The binder covers a surface of the Stage 0 sporulation protein A homolog made up of the start of a helix and several neighboring loops, where exposed hydrophobic side chains lie among charged and polar groups. It is a 66-residue minibinder that meets this surface with two helices.

Target sequence: MKKTIMIVDDSIVTRNEIEQLLKDTNFDVIYQCRSGEEALEAYEREKPDIVTMDIIMPGIDGIEASKRLLEHHPEAGIIIISSLVYDKTLQMVQKLGPSVPFVFKPIKKSYFIEALIKVSDAISKK

Starting binder: NNLDKEERSDLLDKEFGKVTQGYKARLKVIDKMYLAGIDPAIVNAAFQADHDLMDKGRAEYKRLKQ

Structure prediction before any mutation:
Amino acid sequence: MKKTIMIVDDSIVTRNEIEQLLKDTNFDVIYQCRSGEEALEAYEREKPDIVTMDIIMPGIDGIEASKRLLEHHPEAGIIIISSLVYDKTLQMVQKLGPSVPFVFKPIKKSYFIEALIKVSDAISKK
Amino acid sequence: NNLDKEERSDLLDKEFGKVTQGYKARLKVIDKMYLAGIDPAIVNAAFQADHDLMDKGRAEYKRLKQ
């Protein structure tokens, strides 16, 4: 019944924040990644329903990681979580797909839960 | 084309990029504080302060992009 979450963010305190925001919800964190490269590898093993993806990370950024993930797994549920707010950033996220929501940092729980529900519904309809 | 608008928008993006870089740099320090076993109350206070600065910077950026 619960949807599974993989968290991708290079900050341990941010990953802890996200995990805490999901306590007592219908979303279950099953894995945490520190980079886009790790996320691409871990997705194959962990098979999460939803991936929360930071943009600014060492190595490949979250937009690139999301593109590669969707190329191999078009069914993947992705939520972009980022401190970036540039108009160009929003356009880049929109190109990933119509069902990829963007959540600004600092994370407000209500916006995050709303994004999770949107992605969860989109996955269920497929 | 309105070059003054485009030049202003580019400048704002550049300056907000610096705000974002500061946020990430402080977050790296806060991560190190956590890993070093510093008092969780101090780590949380630093984390919240970093959030507050980023939130204010984002709000100002949006206001100026109008």

All structures and binding outcomes here are computed predictions, not measurements. Each mutant is compared with the baseline, the best design up to that point, and all substitutions are in the binder.

Weaker or stronger: the binder with F47->D and H51->R? Much weaker, by prediction. In the baseline's second helix, F47 rests against target V13 and E17, and H51 against target P106. The mutant cannot be placed reliably on the target. Trading an aromatic ring for a negative charge near target E17 is a plausible cause, but the two substitutions cannot be judged separately.

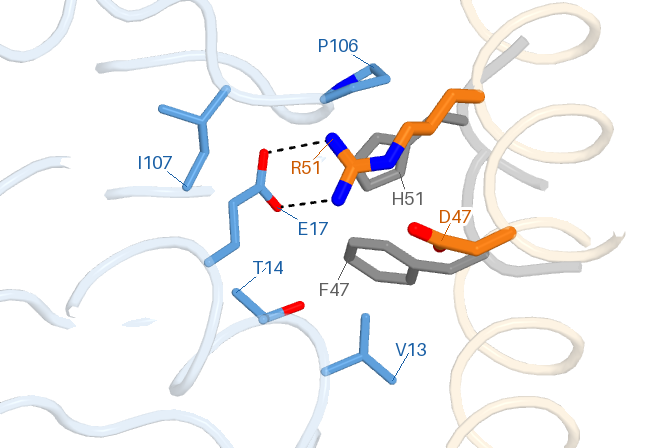
F47->D and H51->R, with old side chains in gray, new ones in orange, and target V13, T14, E17, P106 and I107 in blue. Only one of the repeated predictions is pictured each time, with dashes for its possible hydrogen bonds; a bond that most other predictions lack is treated as absent in the text.

Should you worry that K65->L might wreck binding? No, predicted binding stays about the same. Near the end of the second helix, lysine and leucine alike only graze target D87, so there seems little to gain or lose. The baseline keeps K65.

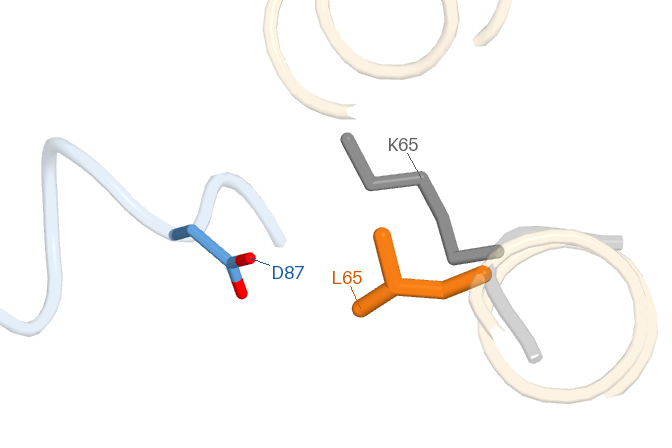
K65->L beside target D87.

Does D31->F with H51->Y weaken or strengthen binding? It greatly weakens predicted binding. In the first helix, D31 hydrogen-bonds to target S11 and to the backbone of target I12 and V13, where a helix begins and free amide groups suit a carboxylate. Phenylalanine cannot make these bonds, which may be why the mutant has no dependable bound arrangement, though H51->Y could also contribute.

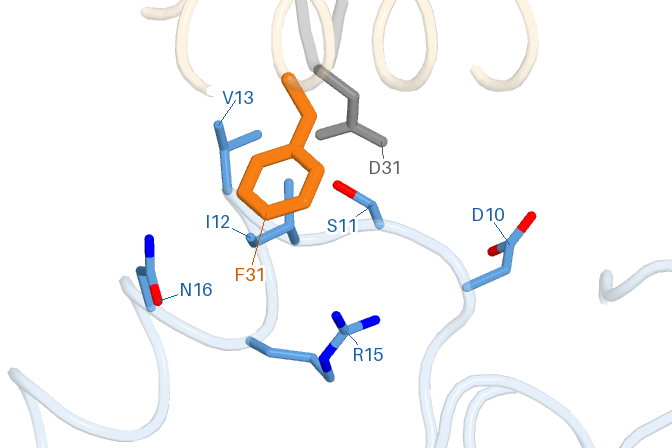
D31->F laid onto the baseline's pose, with target D10, S11, I12, V13, R15 and N16.

Is the binder weaker or stronger with T20->V and R58->K? Stronger, the model predicts, and both substitutions enter the baseline. In the first helix, V20 lies against target L84 as threonine does, but offers it a wholly nonpolar side chain. In the second, R58 sits near the like charge of target K108, whereas K58 leans on target V85. Binder M54 also gains contact with target P106, while binder L27 loses target S11. A better hydrophobic match and less repulsion could both help, but neither substitution is tested alone.

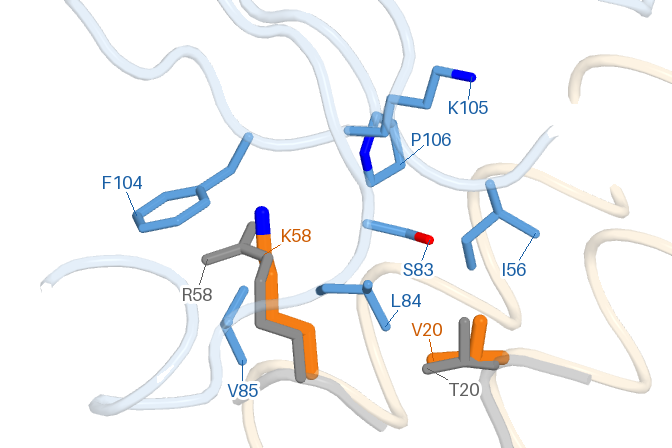
T20->V and R58->K among target residues including L84, V85 and K105.

Is there reason to fear M54->L? No, it is predicted to enhance binding, and it is carried forward. Methionine at this second-helix position touches target S83 and P106, while leucine touches S83 and K105. Binder K58 gains a hydrogen bond to the backbone of target K105, and binder L27 regains target S11. The branched, less flexible leucine may seat the helix better against these loops.

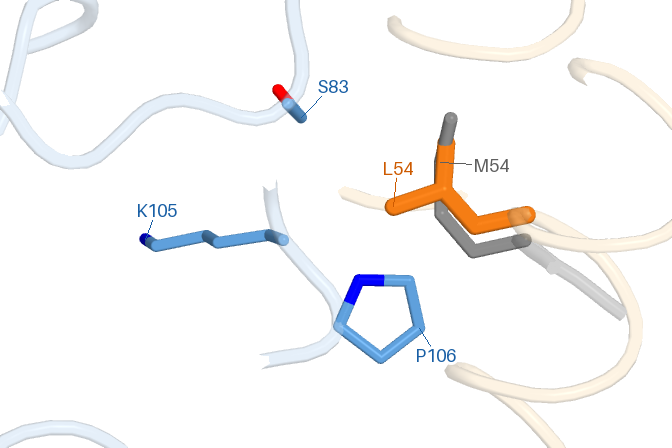
M54->L with target S83, K105 and P106.

Does L27->G weaken or strengthen binding to the target? It weakens modelled binding sharply. From the first helix, L27 covers target S11 and V13, and with glycine there the model finds no convincing way to dock the binder. Glycine removes the hydrophobic side chain and may also loosen the helix.

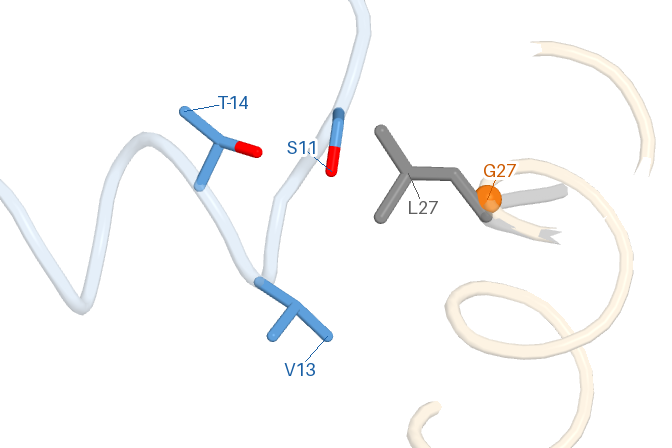
L27->G with target S11, V13 and T14.

Weaker or stronger: the mutant carrying F47->Y? Neither, as predicted binding is about level. Tyrosine keeps the ring's contacts with target V13 and E17 and adds hydrogen bonds to target T14 and E17, while binder I30 loses touch with V13. The new bonds may only offset that loss and the cost of taking a hydroxyl out of water. F47 stays.

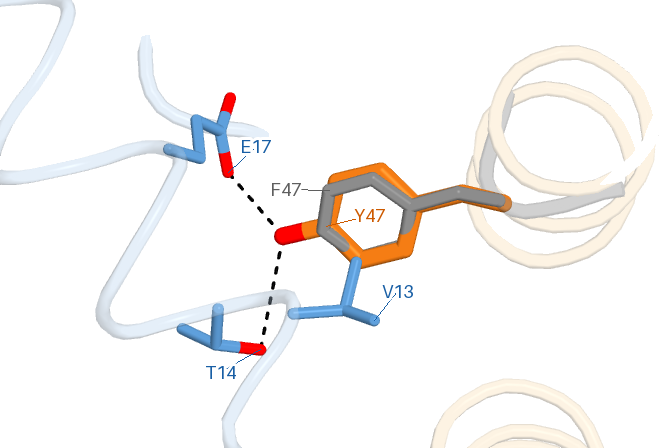
F47->Y with target V13, T14 and E17.

Should I30->N be a worry? Yes, binding is predicted to worsen. Both isoleucine and asparagine reach target V13 from the first helix, so the contact survives. The difference probably lies in its chemistry, since a polar amide is a poor partner for valine's methyl groups.

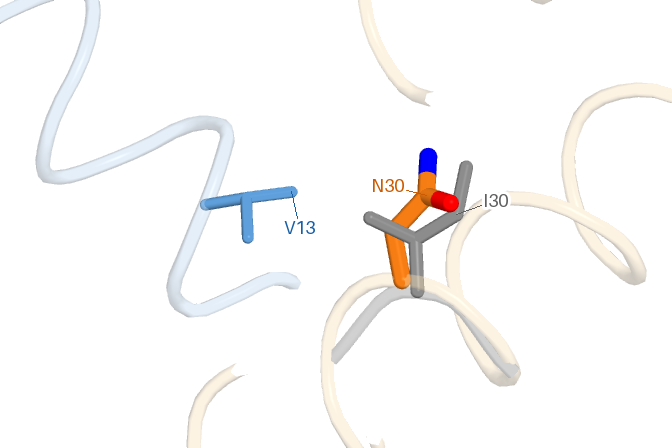
I30->N beside target V13.

Does K24->F loosen or tighten the binder's hold? The prediction is a far looser hold. In the first helix, K24 forms salt bridges with target D10 and D54, lies along target I56 and hydrogen-bonds to its backbone, although the like charge of target K105 is close. Phenylalanine touches target I56 and S83 but makes none of those polar bonds. Binder G17 also loses its backbone hydrogen bond to target Y86, and binder Y23 its contact with S83. A bulky nonpolar ring beside an acidic site seems to disturb the surrounding interface.

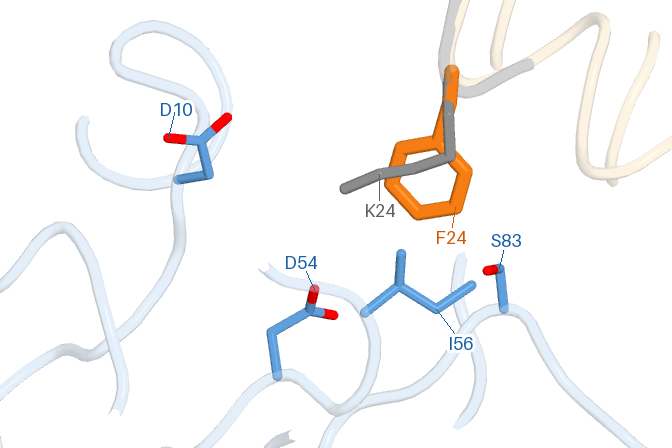
K24->F with target D10, D54, I56 and S83.

Is binding weaker or stronger after Y23->T? Weaker, according to the model. Y23 extends from the first helix to target S83, whereas the shorter threonine makes no lasting contact with the target. The lost reach may matter, as may threonine's poorer suitability for a helix.

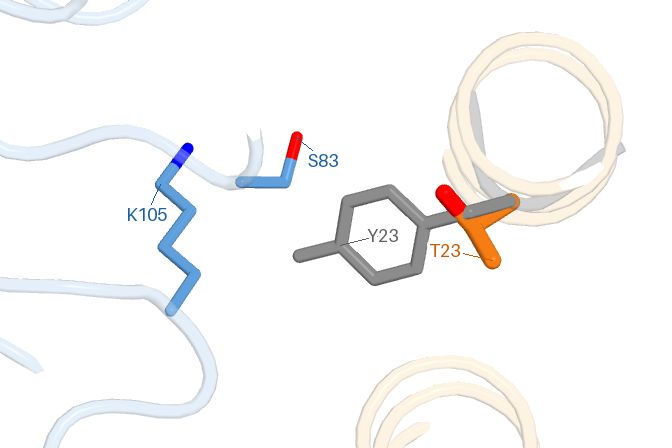
Y23->T with target S83 and K105.

Might V43->L harm binding? Yes, predicted binding falls. V43, in the second helix, only brushes target V13, and leucine finds no consistent partner on the target. Elsewhere, binder Y34 loses a hydrogen bond to target N16, and binder L35 meets target I12. The larger side chain may shift this end of the interface, since the small change in direct contact explains little.

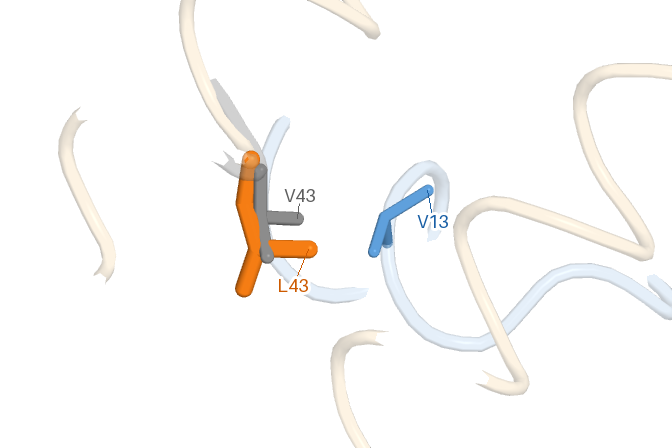
V43->L near target V13.

Does L27->S weaken or strengthen binding? It is predicted to weaken it severely. Serine keeps neither of leucine's contacts with target S11 and V13, and a new contact between binder L35 and target I12 does not make up for them. With glycine and serine both faring so poorly, this position appears to need hydrophobic bulk.

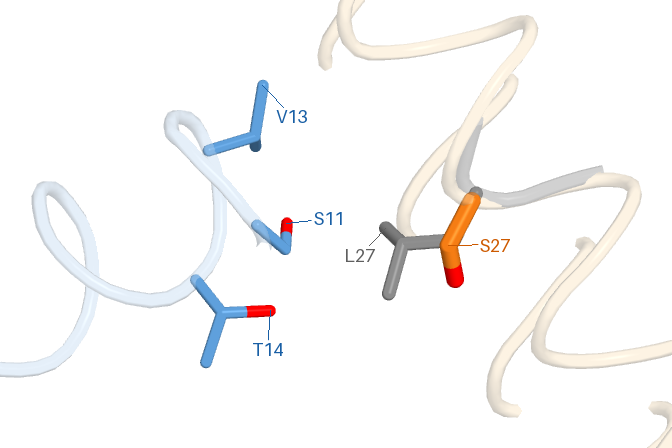
L27->S with target S11, V13 and T14.

Weaker or stronger: the binder with K58->L? Weaker, as computed. Leucine still lies against target V85, but cannot replace lysine's hydrogen bond to the backbone of target K105. Lysine probably suits this spot because it supplies both a hydrocarbon stem for the valine and an amino group for the backbone carbonyl.

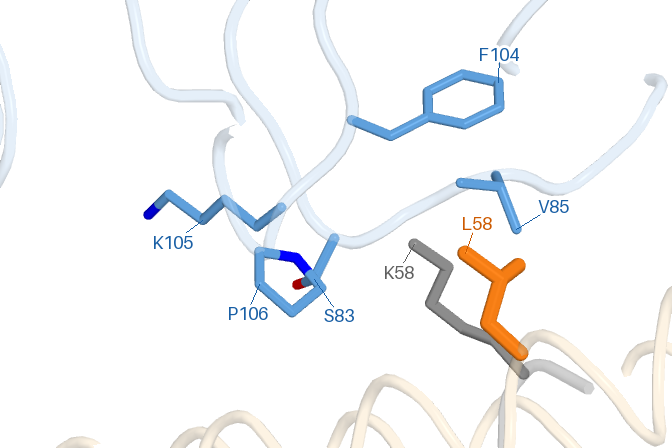
K58->L with target S83, V85, F104, K105 and P106.

Should you worry about combining G17->L and K24->N? No, the pair seems to leave predicted binding alone, and the baseline is unchanged. In the first helix, L17 only skims target Y86, without glycine's backbone hydrogen bond to it. N24 gives up lysine's salt bridges and hydrogen bond, and makes only faint contact with target I56 and S83. Binder V20 gains contact with S83, but the contacts do not really explain the even result. One substitution may offset the other, or the harm from K24->F may owe more to the ring than to the missing charge.

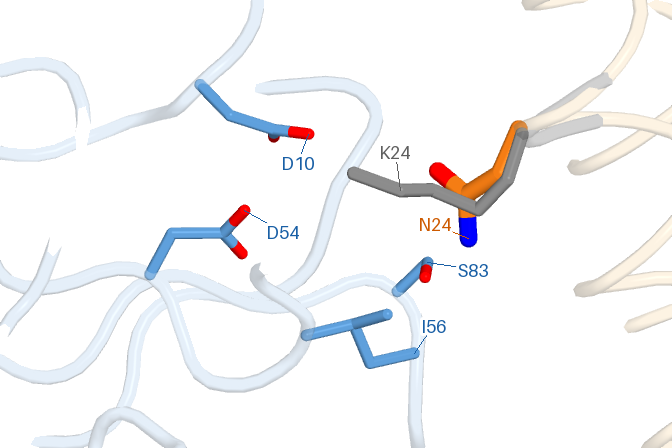
K24->N with target D10, D54, I56 and S83.

Does L54->Q strengthen or weaken binding to the target? It weakens computed binding by a wide margin. Leucine nestles against target S83 and K105, whereas glutamine hydrogen-bonds to S83 and touches target P106. Binder D55 gains a salt bridge with target K108, but binder Y23 parts from S83 and binder K58 loses its bond to the K105 backbone. The new polar bonds apparently cannot replace a well-fitted hydrophobic side chain.

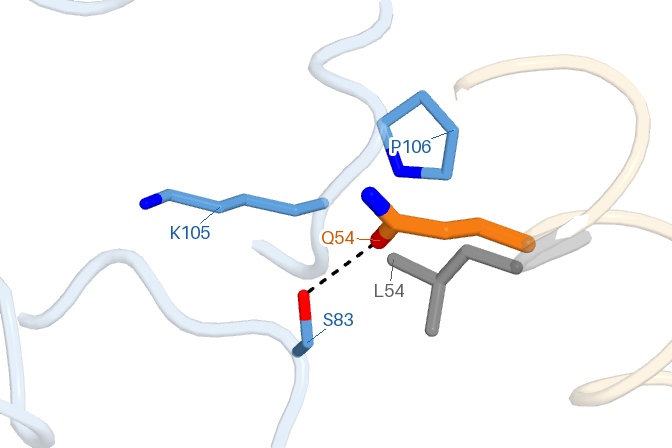
L54->Q with target S83, K105 and P106.

Is the binder weaker or stronger with H51->N? Stronger, by prediction, so this mutant becomes the baseline. Asparagine sits against target P106 just as histidine does, and binder Y23 loses its contact with target S83. These contacts do not account for the gain, though a smaller side chain may fit more easily beside the proline.

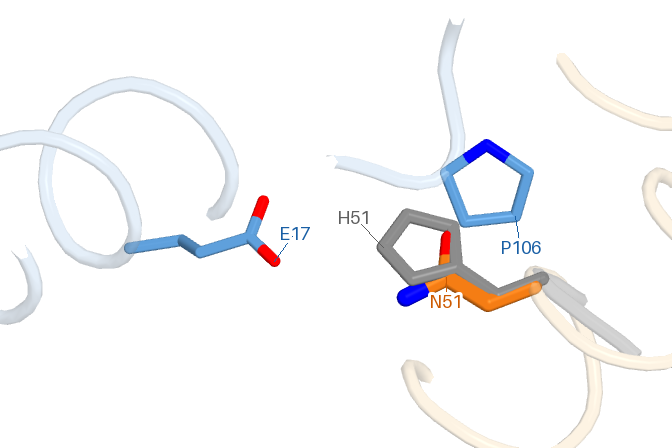
H51->N with target E17 and P106.

Is F47->I cause for concern? Yes, binding is expected to worsen. Isoleucine keeps the contact with target V13 but, unlike phenylalanine, misses target E17. Binder I30 also loses V13, although binder Y23 and L35 pick up target S83 and I12, respectively. Since tyrosine is tolerated here, the reach and flat face of an aromatic ring seem to matter beyond hydrophobicity alone.

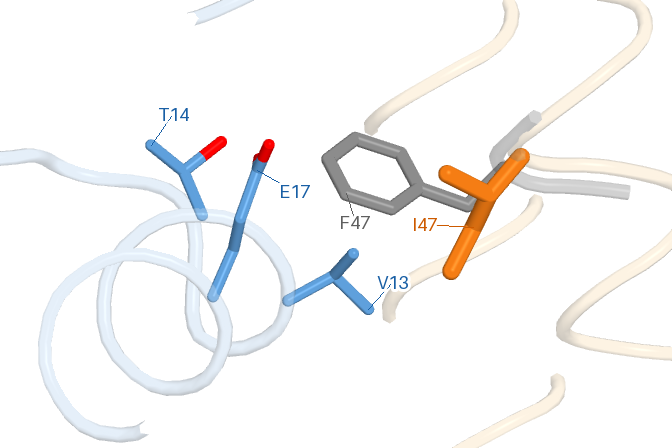
F47->I with target V13, T14 and E17.

Does V43->M weaken or strengthen binding? It weakens predicted binding. Methionine makes fuller contact with target V13 than valine does, so the contacts leave the decline unexplained. Together with the leucine result, it suggests that a longer side chain fits poorly here.

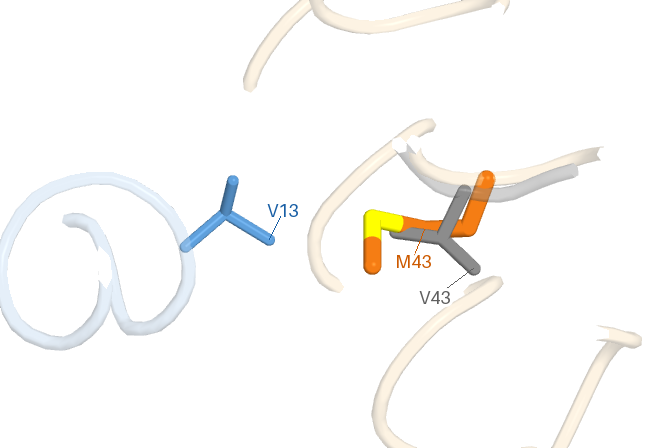
V43->M beside target V13.

The best design of the series carries T20->V, H51->N, M54->L and R58->K. Its interface is modelled with confidence, and its predicted binding is far better than that of the starting binder.

Final sequence: NNLDKEERSDLLDKEFGKVVQGYKARLKVIDKMYLAGIDPAIVNAAFQADNDLLDKGKAEYKRLKQ

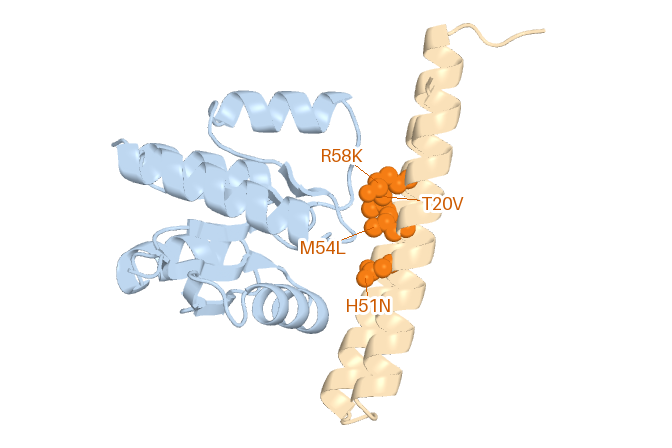
The final complex, with the target in pale blue, the binder in pale orange, and side chains that differ from the start as orange spheres.

Around target S11, I12 and V13, the predictions favor hydrophobic cover from binder L27 and I30, an aromatic ring at binder position 47, and a compact valine at 43. Binder D31 caps the target helix there, although its replacement is tested only in a pair.

Along the target loops bearing S83 to Y86 and K105 to P106, they favor a binder with leucine at 54, asparagine at 51 and lysine at 58, accompanied by valine at 20, and they prefer tyrosine to threonine at 23. Binder D13, F16, Y61 and K62 also cover the patch formed by target V85 and Y86, but are never varied. Binder K24 complements target D10 and D54, though asparagine is tolerated there alongside G17->L.

The predictions argue against small or polar replacements at binder positions 27, 30 and 54, a bulky ring at 24, longer side chains at 43, and leucine at 58. An added hydrogen bond or salt bridge does not by itself improve predicted binding, especially when it comes at the cost of hydrophobic fit.